The target is GTP-binding protein 8 from Mucorales.

Target sequence: MDQAPDLQGRPEVAFVGRSNVGKSTLINTLTNNSKLVKTSSKPGHTRLLNFFNLGNQLTLVDMPGYGYRSKAEWGDLILDYLNTRRQLKRLFLLIDPVAGIKETDKMLIKQLDIQAVSFQVILTKRDKLSDEEFHRSRSSIEEYLAEESICCYPQLLVTGKKRKSKPGDAEYMEQELTRVKCAILSAAQLI

Starting minibinder: MESMKERYKKFFRKLLKKLGKEKVAERLNSYIVIIYLQGLFDGKSEEEIIKLIEEIIKELEEA

Computed backbone of the complex, before any changes:
């Protein structure tokens, strides 16, 4: 009565990461097209999640950052989500390359592999690192994922702020955002 | 210094071991679309991308 189940077959993608990783900035960028509408809360533990619908074709799920609550409480939230949302096509794990991959990221990756959940990594805050620093951090993260994960799609995605003072940066960052949008749409089988 | 081709092959081998052939096949279309689009973004020709996809499918069939 108060809430119908999601439409059968409407795909979901989820976004997760540490608090302050840049997730809200990315979500805001993706939702700034006025066609995304926040939906009402879902029953059960998923009431702590934010759901955004895109034209009745796709649901974006914004998970609370895992520095927000205890690890056990956040672990229960993610497990409940994974057990109740059959529509989930891919989880996007945001990692801040300035901080690198942390133990909380590693714990989530292990849980995603246990549940055999398809996931893909987005490196945020590209604008905060020099090219050399970014390449070094990206390579370290890629090596960890290649050796220690199973269900992680190997192509890394990149987001960050556009910096007009750096020639070509706006076009580069726009291309990287397009790659993110394509990954979301292809995971959702909408293209 | 692994090529993206080798990274995709390693990924599918690990995934096949984890999920088995049937469950990998269920996910395959989603992965093929991503490989194709990201390959185009990387400047690969369609011929290169299709050859990679064919190699991946062949390995899955032979598993």
């Amino acid at each position: 009565m108060d809430q119908a189940p999601d439409l059968q077959g409407r795909p979901e993608v989820a976004f997760v990461g540490r608090s302050n990783v840049g997730k809200s900035t990315l979500i805001n960028t993706l939702t700034n097209n006025s066609k995304l509408v926040k939906t009402s809360s879902k029953p059960g533990h998923t009431r702590l999640l934010n759901f955004f619908n895109l034209g009745n074709q796709l649901t974006l799920v914004d998970m609370p950052g895992y520095g927000y609550r205890s690890k056990a409480e956040w672990g229960d939230l993610i497990l409940d989500y994974l057990n109740t949302r059959r529509q989930l096509k891919r989880l996007f794990l945001l990692i801040d390359p300035v901080a690198g991959i942390k133990e909380t990221d590693k714990m989530l990756i292990k849980q995603l592999d246990i549940q055999a959940v398809s996931f893909q990594v987005i490196l945020t805050k590209r604008d905060k690192l020099s090219d050399e620093e970014f390449h070094r951090s990206r390579s370290s993260i890629e090596e960890y994922l290649a050796e220690e994960s199973i269900c992680c799609y190997p192509q890394l995605l990149v987001t960050g702020k556009k910096r007009k003072s750096k020639p070509g940066d706006a076009e580069y960052m726009e291309q990287e955002l397009t790659r993110v949008k394509c990954a979301i749409l292809s995971a959702a089988q909408l293209i | 210094m692994e090529s993206m081709k080798e990274r995709y092959k390693k990924f599918f081998r690990k995934l096949l071991k984890k999920l088995g052939k049937e469950k990998v096949a269920e996910r395959l279309n989603s992965y093929i679309v991503i490989i194709y689009l990201q390959g185009l973004f990387d400047g690969k020709s369609e011929e290169e991308i299709i050859k990679l996809i064919e190699e991946i499918i062949k390995e899955l069939e032979e598993a």

All structures and binding changes here are computed, not measured, and reflect how a structure prediction model judged each variant's interface.

## Step 1: Q38E

In the binder's second helix, Q38 rested against target Q155 and hydrogen-bonded to target R179, including its backbone. The substitution Q38E kept its shape but added a negative charge.

This was predicted to strengthen binding, and the variant became the running best. E38 stayed against Q155 but lost the bonds to R179. Binder R7 also lost its salt bridge to target E142, and binder Y8 and I35 their hydrogen bonds to target Y153. An acid may suit the neighborhood of the positive R179, but the contacts do not explain the gain.

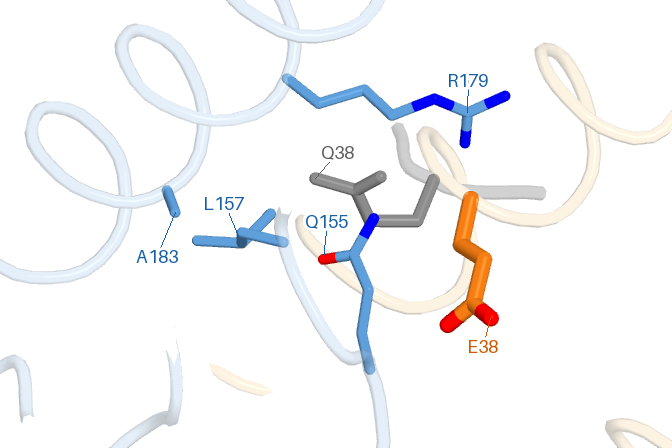
Q38E near target Q155 and R179, with the old side chain in gray, the new one in orange and target residues in blue. These views use one predicted model apiece and draw its polar contacts as dashes; the text counts only contacts that most of the models share.

## Step 2: R7E and K14Q

Both substitutions removed a positive charge from the first helix. Binder R7 now only grazed target P154 and Q155, while K14 hydrogen-bonded to the target backbone at A146 and S149.

Predicted affinity was far lower than for the running best, and the model could not place the binder reliably. Lysine's charged tip is a good partner for backbone carbonyls, so glutamine may have been a poor stand-in, though the charge reversal at position 7 could also be responsible.

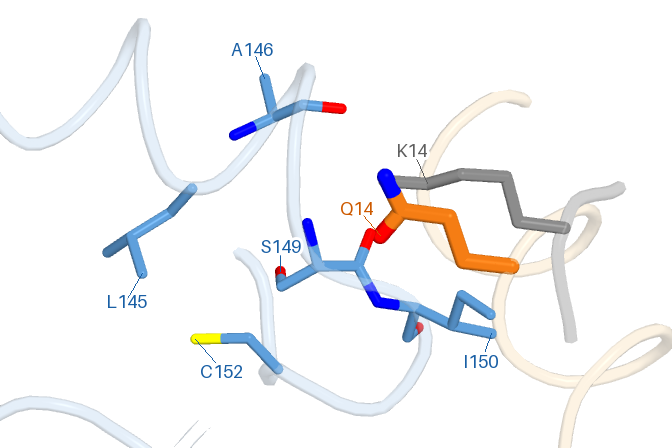
K14Q overlaid on the earlier design's pose, near target L145, A146 and S149.

## Step 3: R7L and R27M

Two binder arginines became hydrophobic. R7 lay at the fringe of the interface, whereas R27, in the second helix, hydrogen-bonded to target S118 and the backbone of target A116.

The pair was predicted to impair binding severely and left no trustworthy bound structure. Methionine cannot replace arginine as a hydrogen bond donor, which is a plausible cause, but neither substitution was tested alone.

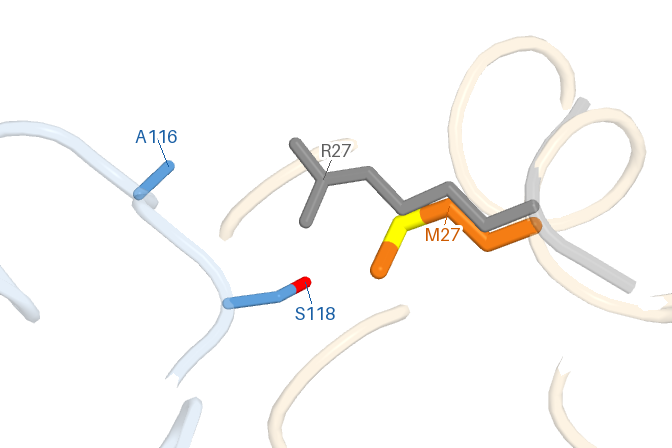
R27M overlaid on the earlier design's pose, beside target A116 and S118.

## Step 4: K14M and S30Y

K14M removed the amine that bonded to the target backbone at A146 and S149. S30Y put a large ring in the second helix, where a small serine had hydrogen-bonded to target R90.

The variant ranked far worse than the running best, and its position on the target was uncertain. Methionine has much of lysine's reach without its polar tip, and tyrosine may have crowded R90. Either could account for the drop.

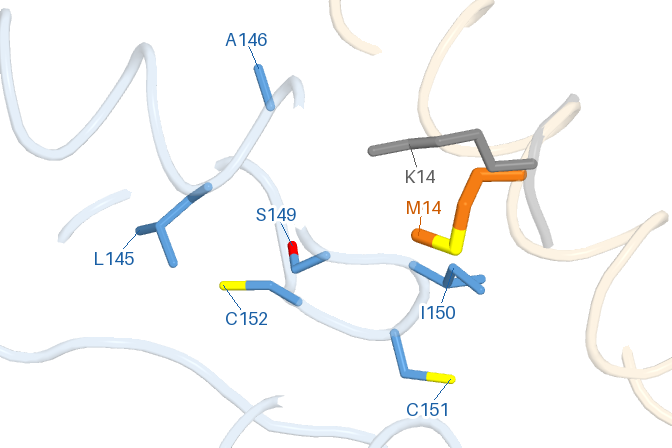
K14M superimposed on the earlier design's pose, with target A146, S149 and their neighbors.

## Step 5: Y8M and Y31V

This step replaced one tyrosine in each of the first two helices. Binder Y8 had leaned on target P154, and Y31 on the adjacent target Y153.

Binding was predicted to weaken sharply, with no convincing docked arrangement. Flat rings pair well with proline and with other aromatics, and a flexible methionine and a short valine may have covered this patch poorly. Their separate effects are unknown.

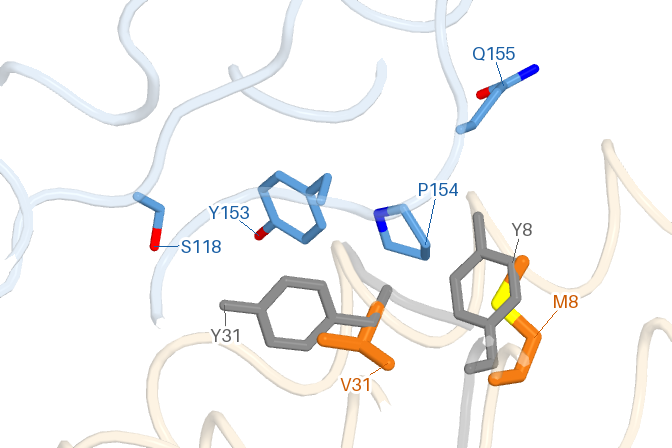
Y8M and Y31V around target Y153 and P154.

## Step 6: F11M and S30L

F11M took away a first-helix ring that lay across target C151, C152, Y153 and P154. S30L removed the binder hydroxyl that bonded to target R90.

The design underperformed heavily in silico, and no dependable complex emerged. Methionine is hydrophobic too, but may lack the broad face needed to span that loop. Position 30 had again grown bulkier, however, so the loss cannot be assigned to F11M alone.

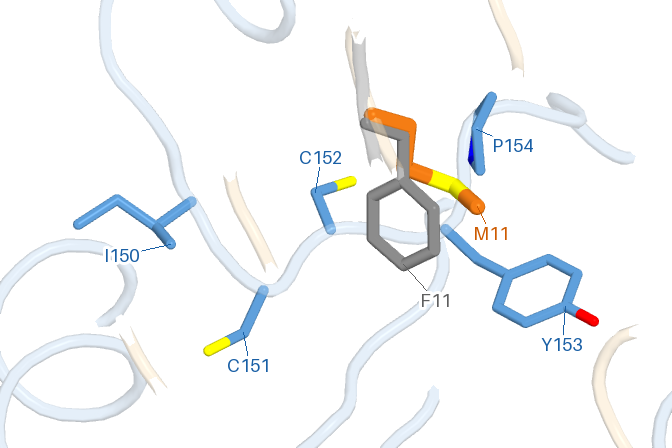
F11M overlaid on the earlier design's pose, against target I150 through P154.

## Step 7: R7M and F41R

R7M changed the binder arginine that brushed target P154 and Q155. F41R placed a positive charge in the second helix, where phenylalanine had pressed against target T178 and R179.

Predicted affinity fell far below that of the running best. The binding geometry was too uncertain to read, but an arginine facing R179 would be expected to repel it. R7M may have contributed as well.

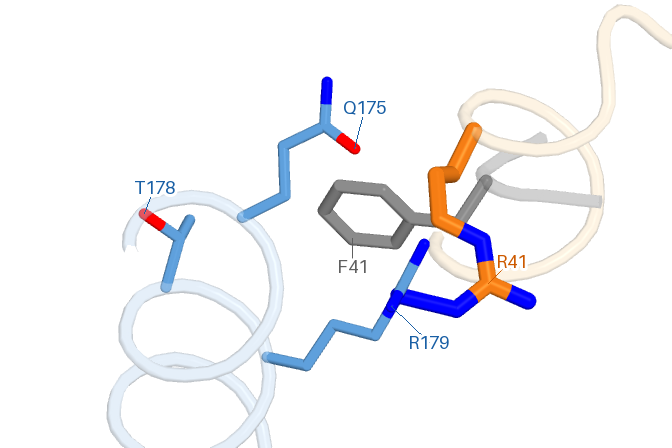
F41R near target Q175, T178 and R179.

## Step 8: L15A

Binder L15, in the first helix, made a hydrophobic contact with target C151. L15A trimmed it to a methyl group.

This substitution alone was predicted to weaken binding greatly, and the model no longer settled on a placement. Alanine probably could not reach C151, suggesting that even a modest-looking contact can help hold a helix against a loop.

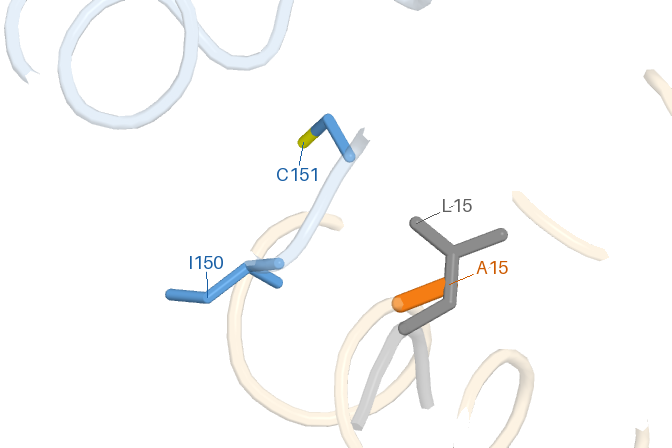
L15A superimposed on the earlier design's pose, beside target I150 and C151.

## Step 9: I34V and E38A

Two side chains a turn apart in the second helix were shortened. Binder I34 had touched target Y153, A183 and S186, and E38 had rested on target Q155.

The combination ranked far worse and gave no reliable view of the interface. Losing the glutamate that had helped in step 1 is one possible cause. Valine also favors helices less than isoleucine does, and this step cannot separate the two effects.

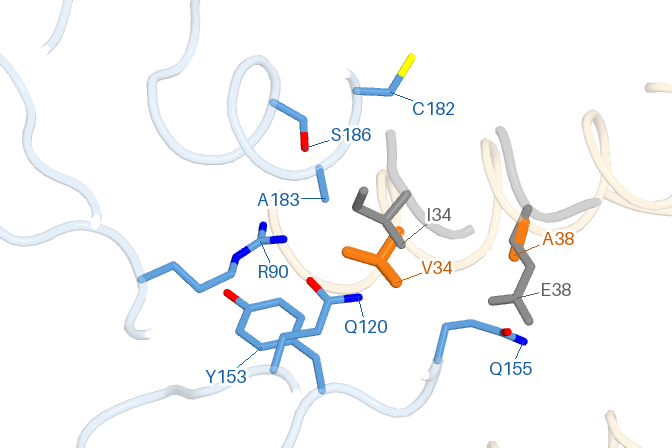
I34V and E38A with target Y153, Q155, A183 and S186.

## Step 10: K14W

Binder K14, the partner of the target backbone at A146 and S149, was exchanged for tryptophan with no other change.

K14W was predicted to impair binding substantially, and the binder had no well-defined position. A rigid, bulky indole probably cannot reach those carbonyls as a slender lysine can. Loss of the charged amine would also fit the variants carrying K14Q and K14M.

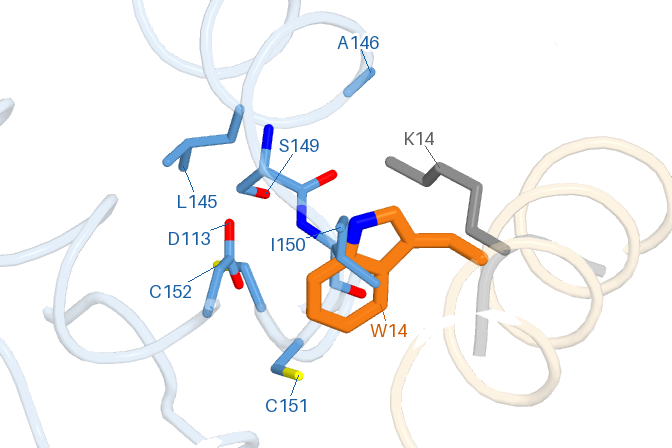
K14W overlaid on the earlier design's pose, among target A146, S149 and I150.

## Step 11: I34A

I34A cut back the branched binder side chain that sat against target Y153, A183 and S186. E38 stayed in place.

Predicted affinity was much higher, and I34A joined Q38E in the running best. A34 touched only Y153, and binder S30 lost its hydrogen bond to target R90, so added contacts do not explain the result. Alanine may have stabilized the helix or let it sit more comfortably on the target. The valine in step 9 was still branched and came with E38A, so it need not have shared that benefit.

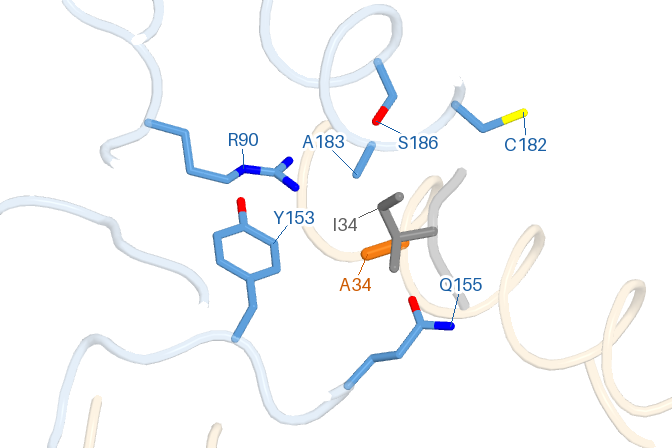
I34A facing target Y153, A183 and S186.

## Step 12: E2L and M4F

These substitutions lay near the binder's N-terminus, E2 in the opening loop and M4 in the first helix. Neither residue had a consistent target contact in the running best.

The variant outperformed that design in silico, and both substitutions were carried forward. L2 merely brushed target A146, and F4 found no lasting partner. Such sparse contacts explain little, and neither substitution can take the credit alone.

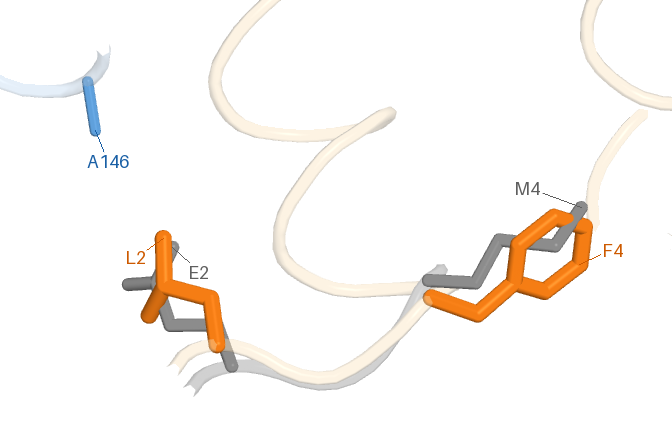
E2L and M4F with target A146.

## Step 13: Y8F and A63V

Y8F removed the hydroxyl from the binder ring resting on target P154. A63V enlarged the binder's C-terminal residue, which had no stable contact with the target.

The pair ranked far worse than the running best. F8 still met P154 and V63 remained unengaged, but binder D42 lost its salt bridge to target R179. That distant loss may have mattered, though the local contacts do not reveal how either substitution would cause it.

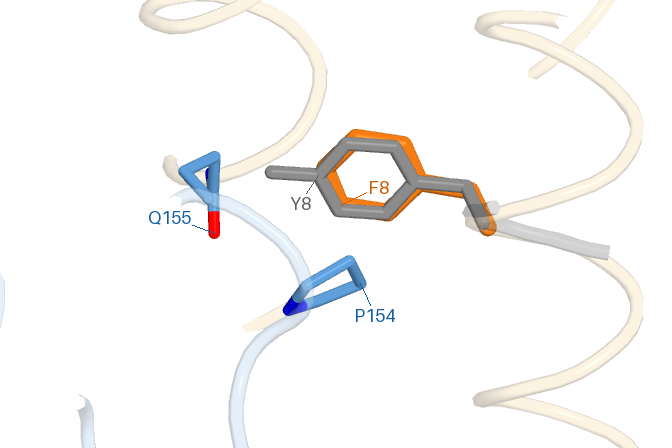
Y8F beside target P154 and Q155.

## Step 14: L37V

In the second helix, binder L37 lightly touched target C182, S186 and I191. L37V shortened it and moved its branch closer to the backbone.

The substitution was predicted to weaken binding and was not kept. V37 only skimmed C182, although binder V33 gained a contact with S186 and binder E38 formed a salt bridge with target R179. Valine's poorer fit in a helix may have outweighed those additions.

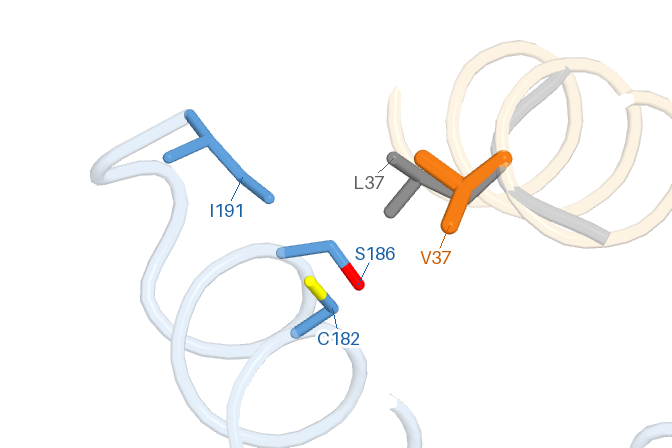
L37V near target C182, S186 and I191.

## Step 15: K10F and L15F

Two phenylalanines entered the first helix. Binder K10 had formed a salt bridge with target E147, and L15 had nestled against target I150 and C151.

The design underperformed the running best by a wide margin in silico. F10 traded the salt bridge for contact with target A146, and F15 retained only C151. Binder F11 shifted off target C151 and Y153 toward L145 and A146, binder Y31 picked up target P154, and binder F41 lost its backbone hydrogen bond to target R179. The lost charge, the extra bulk or both may have pushed the helix out of register with the loop.

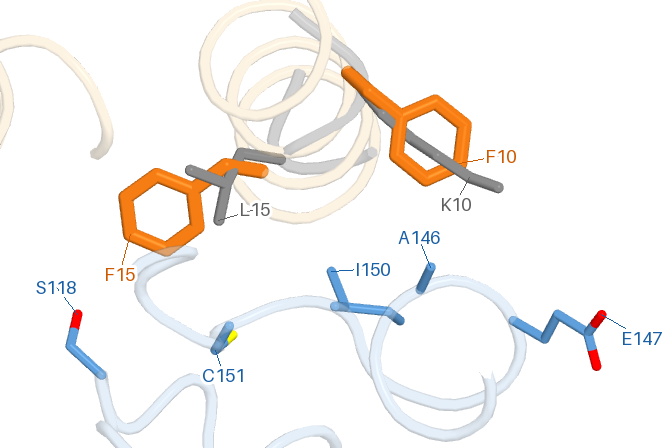
K10F and L15F with target A146, E147, I150 and C151.

## Step 16: K14Y

In the running best, binder K14 hydrogen-bonded to the target backbone at L145, A146 and S149. K14Y replaced it with a ring tipped by a hydroxyl.

Predicted affinity dropped steeply, and the model offered no credible placement. Tyrosine can donate a hydrogen bond, but probably cannot satisfy a cluster of carbonyls as lysine's ammonium group does. The same reasoning fits glutamine, methionine and tryptophan here.

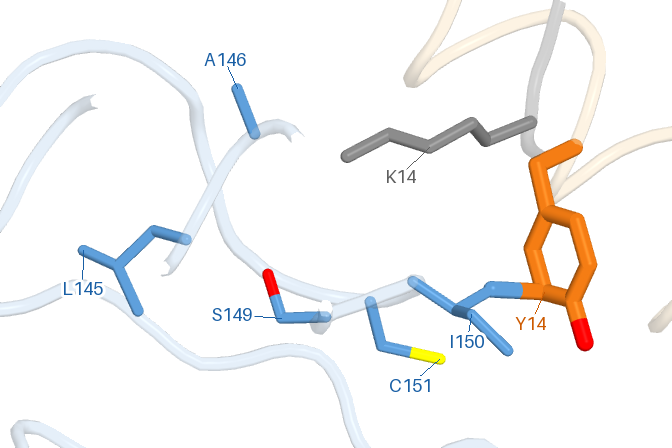
K14Y overlaid on the earlier design's pose, near target L145, A146 and S149.

## Step 17: F41R

F41R appeared again, this time alone. Binder F41 lay against target T178, R179 and C182, and its backbone hydrogen-bonded to R179.

The substitution was predicted to impair binding strongly, leaving the running best unchanged. R41 still touched R179, but its charge sat close to both R138 and R179 of the target, and binder D42 lost its salt bridge to R179. Repulsion is the likely cause, consistent with step 7.

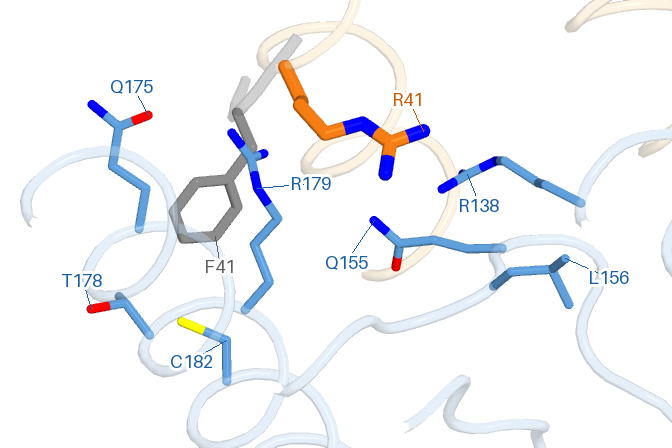
F41R among target R138, T178, R179 and C182.

## What the predictions favor

The overall best design came from step 12 and carried E2L, M4F, I34A and Q38E. It ranked far better than the start, with a confidently predicted interface.

Its sequence: MLSFKERYKKFFRKLLKKLGKEKVAERLNSYIVAIYLEGLFDGKSEEEIIKLIEEIIKELEEA

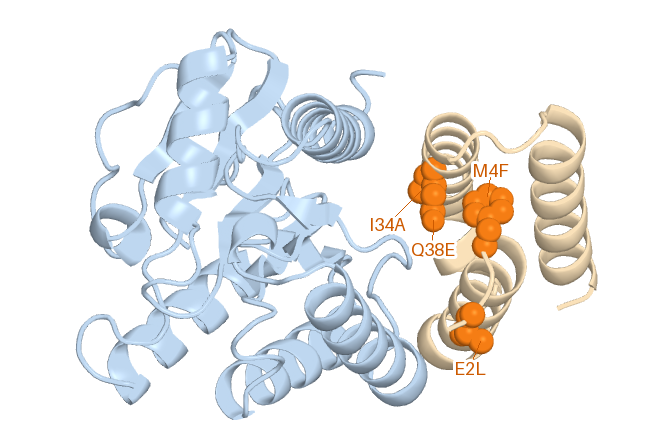
The whole final complex, with the target in pale blue, the binder in pale orange and side chains that differ from the start as orange spheres.

The predictions favor a binder that covers the target's I150 to P154 loop with well-fitted hydrophobic side chains: aromatics at Y8, F11 and Y31, and leucine at position 15, with K18 lying alongside target I150. Polar anchors surround this patch. The best supported is binder K14, whose amine meets the target backbone. Binder K10 pairs with target E147 and binder R27 with target A116 and S118, although these two, like the three aromatics, were changed only in pairs.

Along the second helix, the preferred residues are a small alanine at 34, leucine over valine at 37 and glutamate at 38, with phenylalanine at 41 and aspartate at 42 facing target R179. Leucine at 2 and phenylalanine at 4 are favored together, for unclear reasons. The predictions argue against replacing binder K14, shrinking L15 to alanine, stripping away the rings that cover the loop, or bringing a positive charge close to target R138 and R179.